The target is ChrR, a bacterial anti-ECF sigma factor, and the sequence used here may cover just one domain. The binding site is a patch of strands and neighbouring loops that mixes nonpolar and polar residues.

Target sequence: MTEIVWKRLEDVTPQYVTEGISVCLLWQGKSNSQAMVVEIAPGAKWNGIDSHDDNSEEIFVISGIFNDGLRDYPAGTFIHHPIGSSHIPQSMTGCKLFIFYPAKLSK

The binder is an antibody Fv with a heavy chain (HC) and a light chain (LC), each numbered sequentially rather than by an antibody scheme.

Starting design: VH: QVQLVESGGGVVRPGRSLRLSCAASGFTFSSYDMNWVRQAPGKGLEWVAYIFIKGGTSYYRDSVKGRFTISRDDSKNTLYLQMNSLRTEDTAVYYCARMYGSTKMPDFYDRYVDVWGLGTTVTVSS VL: DIVMTQSPLSLSVTPGEPASISCRSSQSSGDNGIFLFVDWYLQKPGHSPQLLIYLTSKRYSGVPDRFSGSGSGTEYTLKISRVEAEDVGVYYCMQELGMRLTFGQGTKLEIK

Computed backbone of the complex, before any changes:
């Protein structure tokens, strides 16, 4: 648990979670913290509402234009989605996101 | 309550085609990914095909790719498996299977088959 | 594809005694970004499979607490603390990765 962990994205097997959206898990930490890259294909849209009941969501747009259902975010944008928020991830152009989910605060 | 009922099985000769249907009831069919899983006589369970909601991308085991087509009609709450160029090794009971999946991005791994159909028998023999 | 290998392939158990079934994956959870969970199913004679354990260790609704699951890496285990006559059937482990489900060969559990 004390070692540096590093991965190249190209060596990670993507896991598709809905049509056109995949997750590459980079790191799983204690208390369910996670670091991942999410790729949204052009025109893909999350099926349903992605709600954040237990964790905030920290997003950095690596490439393309991300849309959370409300506005477009170009590459280089950081987005904080607080606990209790919800959105519909999508992208007209396609995009690649880094997402960090901090460890959830236990009840 | 939640129910999956397969039909369309039968006895056919090699090279022929069959179409299986799976009627779903008691849940919102359009919200679930679906699978076909088969079981040859005296053998274990073997995954056949996977389809996303909305009839998008589909995945197949290698031995059926190009011969079988999974599809769905959400207006009829029905899953289909079109089986072409049938071989004797396709002889099995075929199950329709519902895939639970979390809608939350960090829970992407929270996926499992939670409901199985009754099965329909396909026999391919000369 | 990830191969799931079960052992033993057959068990004969005296009622009230514990039973343990192992499942080994051909790839390790955590290696190369693979995040692997194992589900366990029981197929009673003449019936469709039914879910017992999901996400490696969580009991499905209505499953008795004598069933438990554990594991990580390449090694996954289903335990029955006290086998009952109704537990007879074939047990399968299963994993889902890349939308390709793979099952173990099955373990037949019988009562002595």
């Amino acid at each position: 648990m004390t070692e540096i962990v590093w991965k190249r994205l190209e060596d990670v097997t993507p896991q598709y979670v809905t049509e056109g959206i995949s997750v590459c898990l980079l790191w799983q930490g204690k208390s369910n913290s996670q670091a991942m890259v999410v790729e949204i294909a052009p025109g893909a849209k999350w099926n349903g509402i992605d709600s954040h009941d237990d964790n905030s969501e920290e997003i950095f747009v690596i490439s393309g234009i991300f849309n959370d259902g409300l506005r477009d975010y170009p590459a280089g944008t950081f987005i904080h989605h607080p606990i209790g928020s919800s959105h519909i991830p999508q992208s007209m152009t396609g995009c690649k996101l880094f997402i960090f989910y901090p460890a959830k605060l236990s009840k | 309550q939640v129910q999956l009922v397969e039909s369309g099985g039968g006895v056919v000769r090699p090279g022929r085609s069959l179409r299986l249907s799976c009627a779903a009831s008691g849940f919102t069919f359009s919200s679930y990914d679906m699978n076909w899983v088969r079981q040859a006589p005296g053998k274990g369970l073997e995954w056949v095909a996977y389809i996303f909601i909305k009839g998008g991308t589909s995945y197949y085991r290698d031995s059926v790719k190009g011969r079988f087509t999974i599809s769905r009609d959400d207006s009829k709450n029905t899953l289909y498996l079109q089986m072409n160029s049938l071989r004797t090794e396709d002889t099995a009971v075929y199950y329709c299977a519902r895939m639970y999946g979390s809608t939350k991005m960090p829970d992407f791994y929270d996926r499992y088959v939670d409901v199985w159909g009754l099965g329909t028998t396909v026999t391919v023999s000369s | 594809d990830i191969v799931m290998t079960q052992s033993p392939l057959s068990l004969s158990v005296t009622p009230g005694e514990p039973a343990s079934i192992s499942c080994r994956s051909s790839q390790s959870s955590g290696d190369n970004g693979i995040f692997l969970f194992v589900d366990w199913y029981l197929q009673k004679p003449g019936h469709s499979p039914q879910l017992l354990i999901y996400l490696t260790s969580k009991r499905y609704s209505g499953v008795p607490d004598r069933f438990s699951g554990s594991g990580s890496g390449t090694e996954y285990t289903l335990k029955i603390s006290r086998v009952e006559a109704e537990d007879v059937g074939v047990y399968y482990c299963m994993q889902e990765l890349g939308m390709r489900l793979t099952f173990g060969q099955g373990t037949k559990l019988e009562i002595k």

Every structure and every effect on binding described here is computed, not measured. The starting design serves as the first running best.

## Arginine at HC 52

HC F52 rests against target T18 and E19. What follows from swapping F to R at position 52?

The swap is expected to hurt badly and is dropped. The design cannot be placed reliably on the target, so there are no new contacts to read. Arginine might seem a natural partner for E19, but the flat ring probably supplies a fit that charge cannot replace.

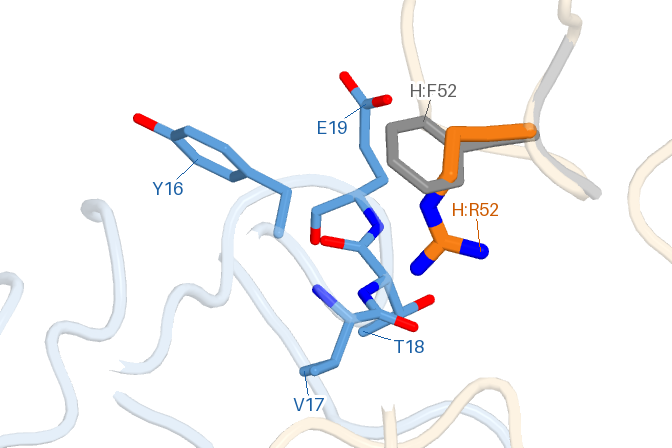
HC F to R at position 52, overlaid on the earlier pose, with the old side chain gray, the new one orange and target T18 and E19 blue. In every panel, a dashed line is a polar contact in that particular model; only those that persist from model to model count as bonds in the text.

## Lysine at HC 103

HC T103 hydrogen-bonds through its backbone to target W46. Does T to K at position 103 matter?

Predicted binding hardly moves, and threonine stays. Lysine makes the same backbone bond, which may be why it is tolerated.

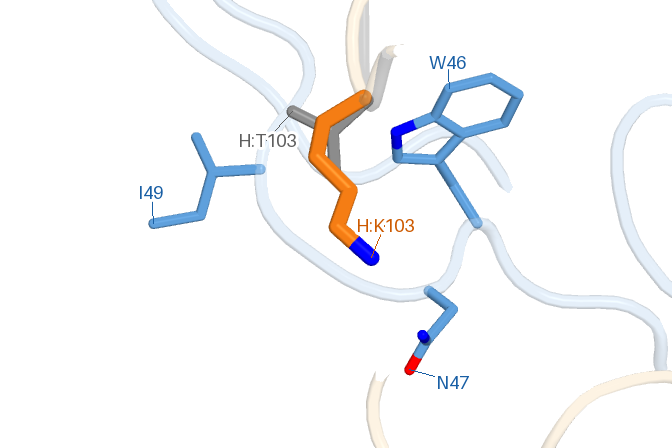
HC T to K at position 103, beside target W46, N47 and I49.

## Threonine at HC 108

HC F108 lies across target Q15, V17, V23, L25 and M36, all on strands. How does F to T at position 108 fare?

This design is expected to be a far weaker binder, so phenylalanine remains. No dependable bound arrangement emerges. A small, polar side chain likely leaves too much of this mostly hydrophobic patch uncovered.

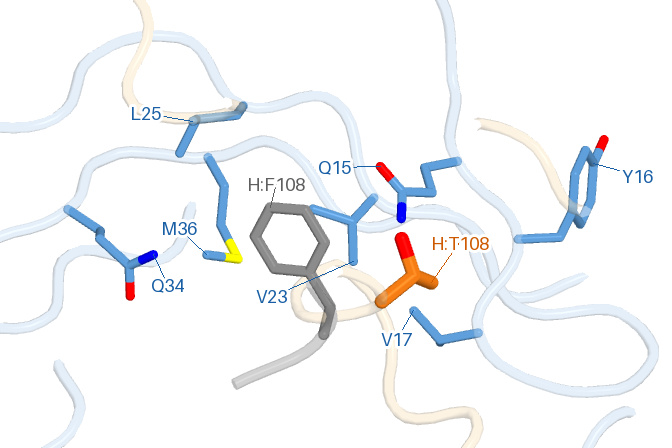
HC F to T at position 108, overlaid on the earlier pose, among target V17, V23, L25 and M36.

## Glutamate at HC 106

HC P106 touches target Y101 and makes a backbone hydrogen bond to target Q34. What does P to E at position 106 do?

The predicted effect is positive, and this design becomes the running best. Glutamate keeps both contacts while adding a hydrogen bond to target N55 and a salt bridge to target K104. The gain could come from its longer polar reach or from releasing proline's constraint on the loop.

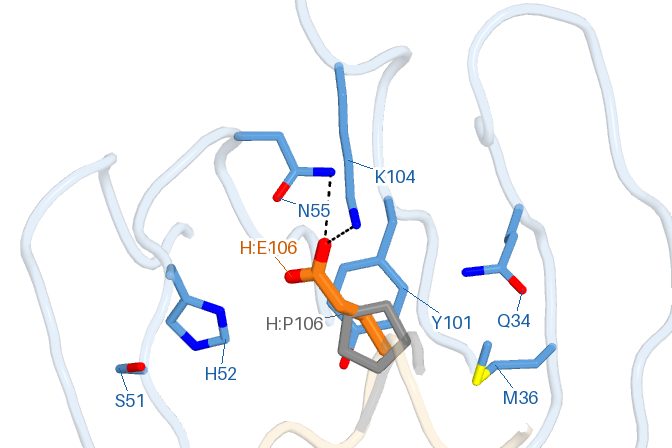
HC P to E at position 106, with target Q34, N55, Y101 and K104.

## Leucine at LC 35

In the running best, LC F35 leans on target L25 and Q28. What comes of F to L at position 35?

The swap is expected to help and is carried forward. Leucine still meets L25, leaves Q28 and gains a backbone hydrogen bond to target Q15, while HC F108 loses touch with Q15. Perhaps the smaller side chain lets the LC loop settle where its backbone can bond.

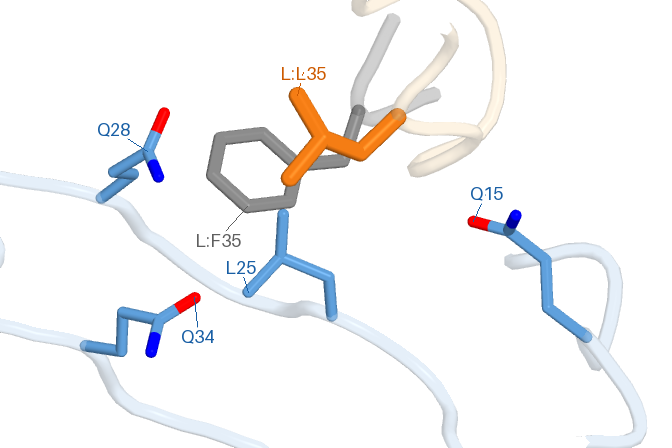
LC F to L at position 35, near target Q15, L25 and Q28.

## Proline at HC 105

HC M105 nestles against target V38, W46 and P89, and its backbone hydrogen-bonds to target D50. How does the interface take M to P at position 105?

The predicted effect is strongly negative, so methionine is retained. Proline touches W46 and D50 but gives up V38, P89 and the hydrogen bond. HC E106 also loses its salt bridge and sits near the like-charged D50, and HC F108 trades target V17 for Q15. Proline's short ring and missing backbone NH probably unsettle the whole loop.

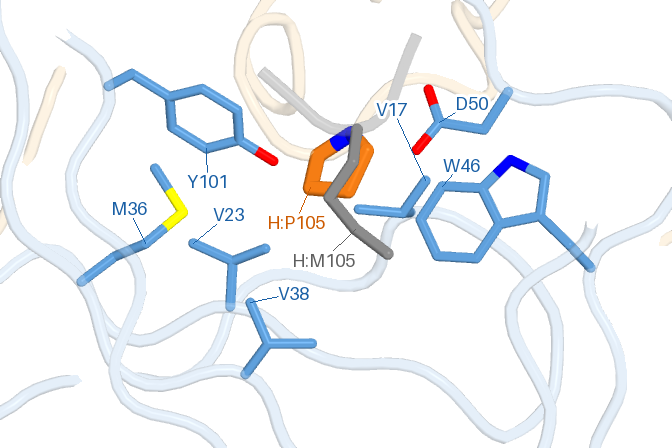
HC M to P at position 105, with target V38, W46 and D50.

## Leucine at HC 105

With HC M105 still against target V38, W46 and P89, what about M to L at position 105?

The design is expected to bind about as well, leaving the running best unchanged. Leucine misses P89 but preserves V38, W46 and the backbone bond to target D50, and LC L97 now meets target Q15. A sizeable hydrophobic side chain on an ordinary backbone seems sufficient.

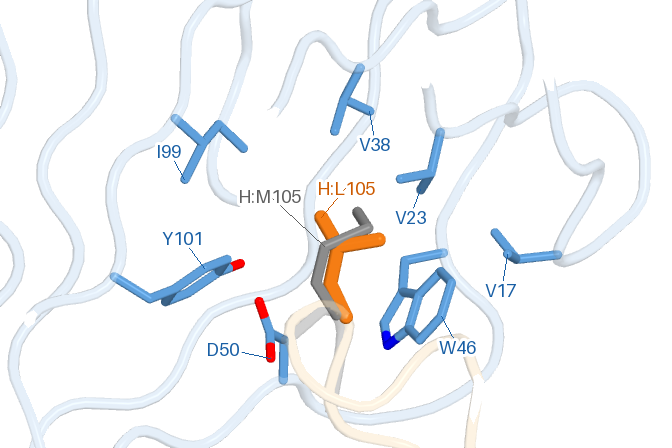
HC M to L at position 105, with target V38, W46 and D50.

## Tyrosine at HC 103

Besides its backbone bond to target W46, HC T103 now hydrogen-bonds to the backbone of target I49. Which way does T to Y at position 103 move the prediction?

It is expected to hurt and is set aside. Tyrosine holds the W46 bond and rests on target N47, and LC L97 picks up target Q15, but the I49 bond disappears. The added packing apparently does not repay that loss.

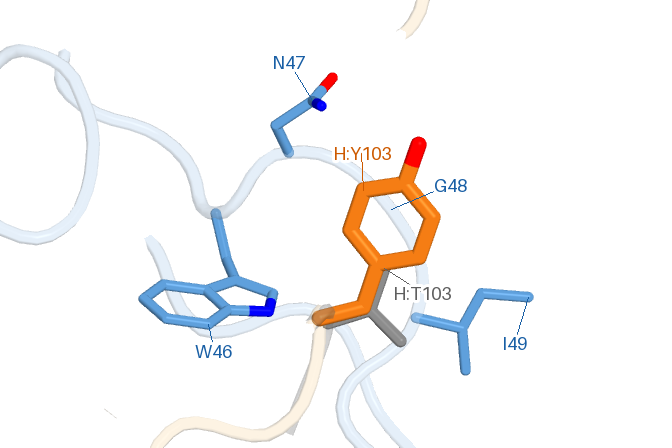
HC T to Y at position 103, beside target W46, N47 and I49.

## Glycine at HC 103

Starting again from HC T103, bonded to target W46 and I49, what happens with T to G at position 103?

A weaker binder is predicted, and threonine keeps its place. Glycine bonds only to W46, although HC T57 gains contact with target E19, and HC F108 and LC L97 with target Q15. As with tyrosine, the missing I49 bond is a plausible cause. Lysine's neutral result comes from an earlier design, where threonine lacks that bond.

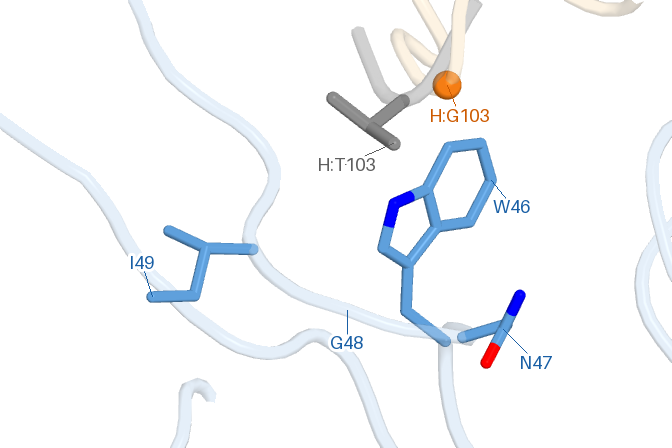
HC T to G at position 103, beside target W46, G48 and I49.

## Threonine at LC 97

LC L97 only grazes target Q15. What is the effect of L to T at position 97?

The predicted effect is neutral, so the swap is not adopted. Threonine makes no lasting contact with the target, and there is presumably little to lose here.

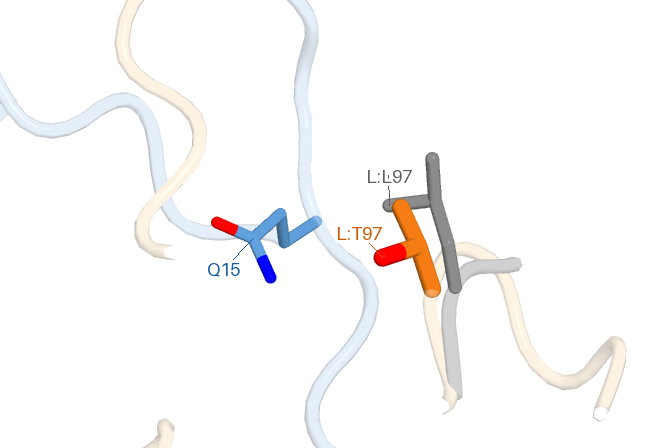
LC L to T at position 97, near target Q15.

## Lysine at HC 106

HC E106 has a backbone bond to target Q34, contact with target Y101 and a salt bridge to target K104. What does reversing the charge, E to K at position 106, bring?

Expected binding is much the same, and glutamate stays. Lysine loses the salt bridge and the Q34 bond but lies along target N32, N55 and Y101. This suggests that glutamate's advantage over proline does not depend on negative charge.

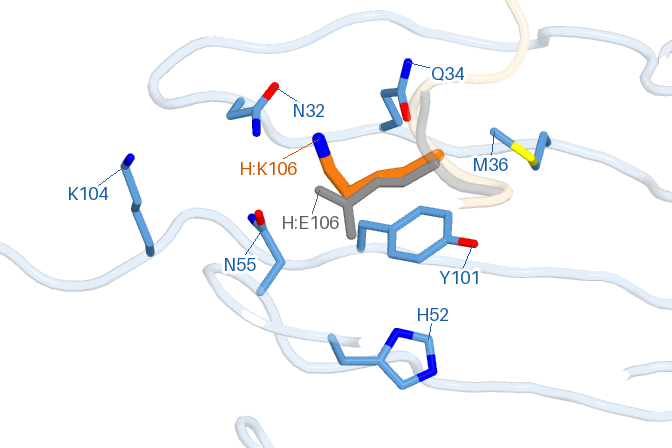
HC E to K at position 106, with target N32, N55, Y101 and K104.

## Arginine at HC 106

Given those same HC E106 contacts with target Q34, Y101 and K104, how does E to R at position 106 compare?

The prediction is roughly level, and the running best holds. Arginine sits against target N32, Q34 and Y101 and hydrogen-bonds with each. Long polar residues of either charge seem able to find partners here, so replacing proline may be what counts.

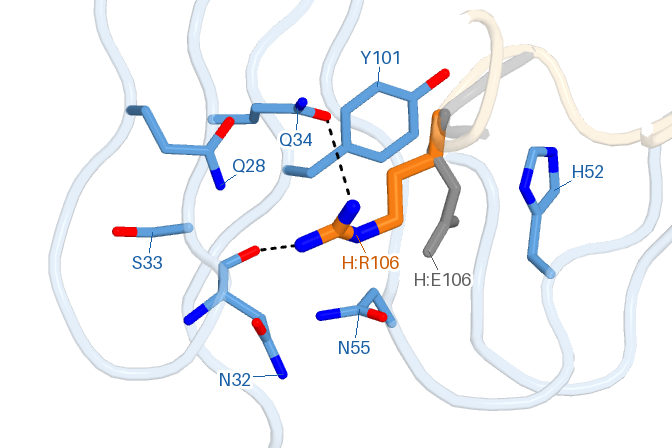
HC E to R at position 106, with target N32, Q34 and Y101.

## Asparagine at LC 98

LC G98 has no consistent contact with the target. Does G to N at position 98 change anything?

This design is expected to be a stronger binder and takes over as the running best. Asparagine hydrogen-bonds to the backbone of target P14 and Y16, while HC F108 and LC L97 both come into contact with target Q15. Its amide, which can donate and accept hydrogen bonds, likely secures a stretch that glycine cannot reach.

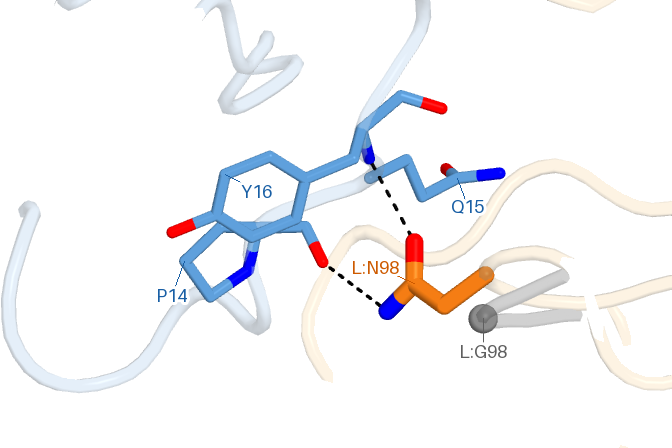
LC G to N at position 98, alongside target P14, Q15 and Y16.

## Tryptophan at HC 108

HC F108 covers target Q15, V17, V23, L25 and M36. Where does F to W at position 108 lead?

The swap is expected to help, and it joins the running best. Tryptophan covers the same residues and adds a hydrogen bond to target Q34. Nearby, HC T103 meets target G48 and HC M105 meets target Y101, though HC E106 approaches the like-charged target D54. The larger ring probably fills the patch better while offering an NH to its polar rim.

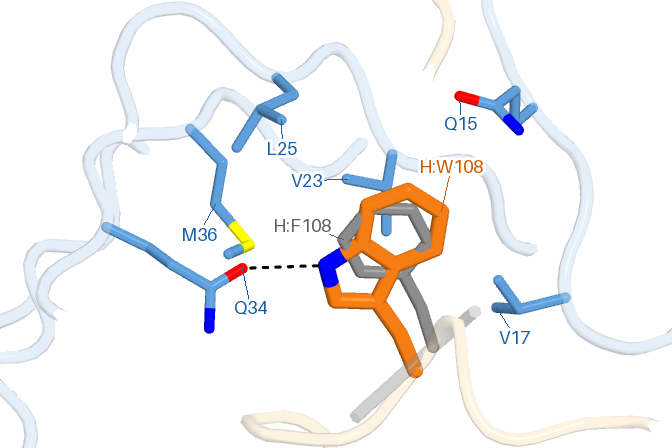
HC F to W at position 108, among target V17, V23, L25, Q34 and M36.

## Leucine at LC 34

LC I34 sits against target T13. What does I to L at position 34 yield?

No appreciable change in binding is predicted, so isoleucine remains. Leucine touches target Q15 as well as T13, but these similar side chains appear to serve equally well.

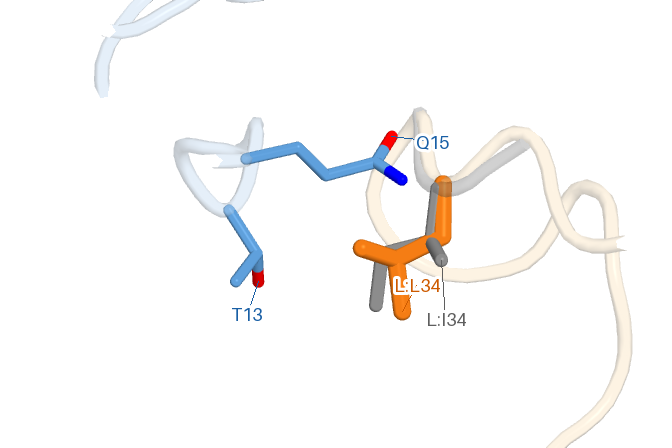
LC I to L at position 34, near target T13 and Q15.

## The overall best and what the target favors

The best design of the series carries P to E at position 106 and F to W at position 108 in HC, with F to L at position 35 and G to N at position 98 in LC. It is expected to be a far stronger binder than the start, and its interface is modelled with confidence.

Best design: VH: QVQLVESGGGVVRPGRSLRLSCAASGFTFSSYDMNWVRQAPGKGLEWVAYIFIKGGTSYYRDSVKGRFTISRDDSKNTLYLQMNSLRTEDTAVYYCARMYGSTKMEDWYDRYVDVWGLGTTVTVSS VL: DIVMTQSPLSLSVTPGEPASISCRSSQSSGDNGILLFVDWYLQKPGHSPQLLIYLTSKRYSGVPDRFSGSGSGTEYTLKISRVEAEDVGVYYCMQELNMRLTFGQGTKLEIK

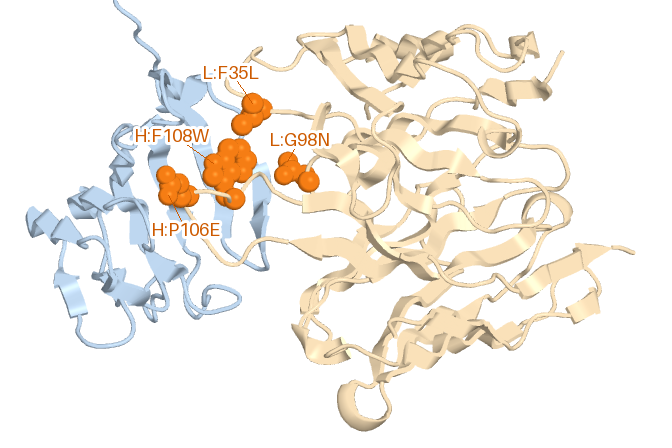
The whole final complex, with the target pale blue, the binder pale orange and side chains that differ from the start as orange spheres.

The predictions favor an interface built around the third HC binding loop. They call for a large aromatic at HC 108, preferably tryptophan, over target V17, V23, L25 and M36, and for methionine or leucine at HC 105 against target V38 and W46, with its backbone free to bond to target D50. Threonine suits HC 103, where it reaches the backbone of target I49, and HC 106 accepts a long polar side chain of either charge.

Around that core, they favor keeping phenylalanine at HC 52 against target T18 and E19, and using leucine at LC 35 and asparagine at LC 98 to hydrogen-bond along target P14 to Y16. LC 34 and LC 97 are indifferent to the swaps tried. The choices to avoid, by these predictions, are arginine at HC 52, proline at HC 105 and threonine at HC 108, and less severely tyrosine or glycine at HC 103 and proline at HC 106.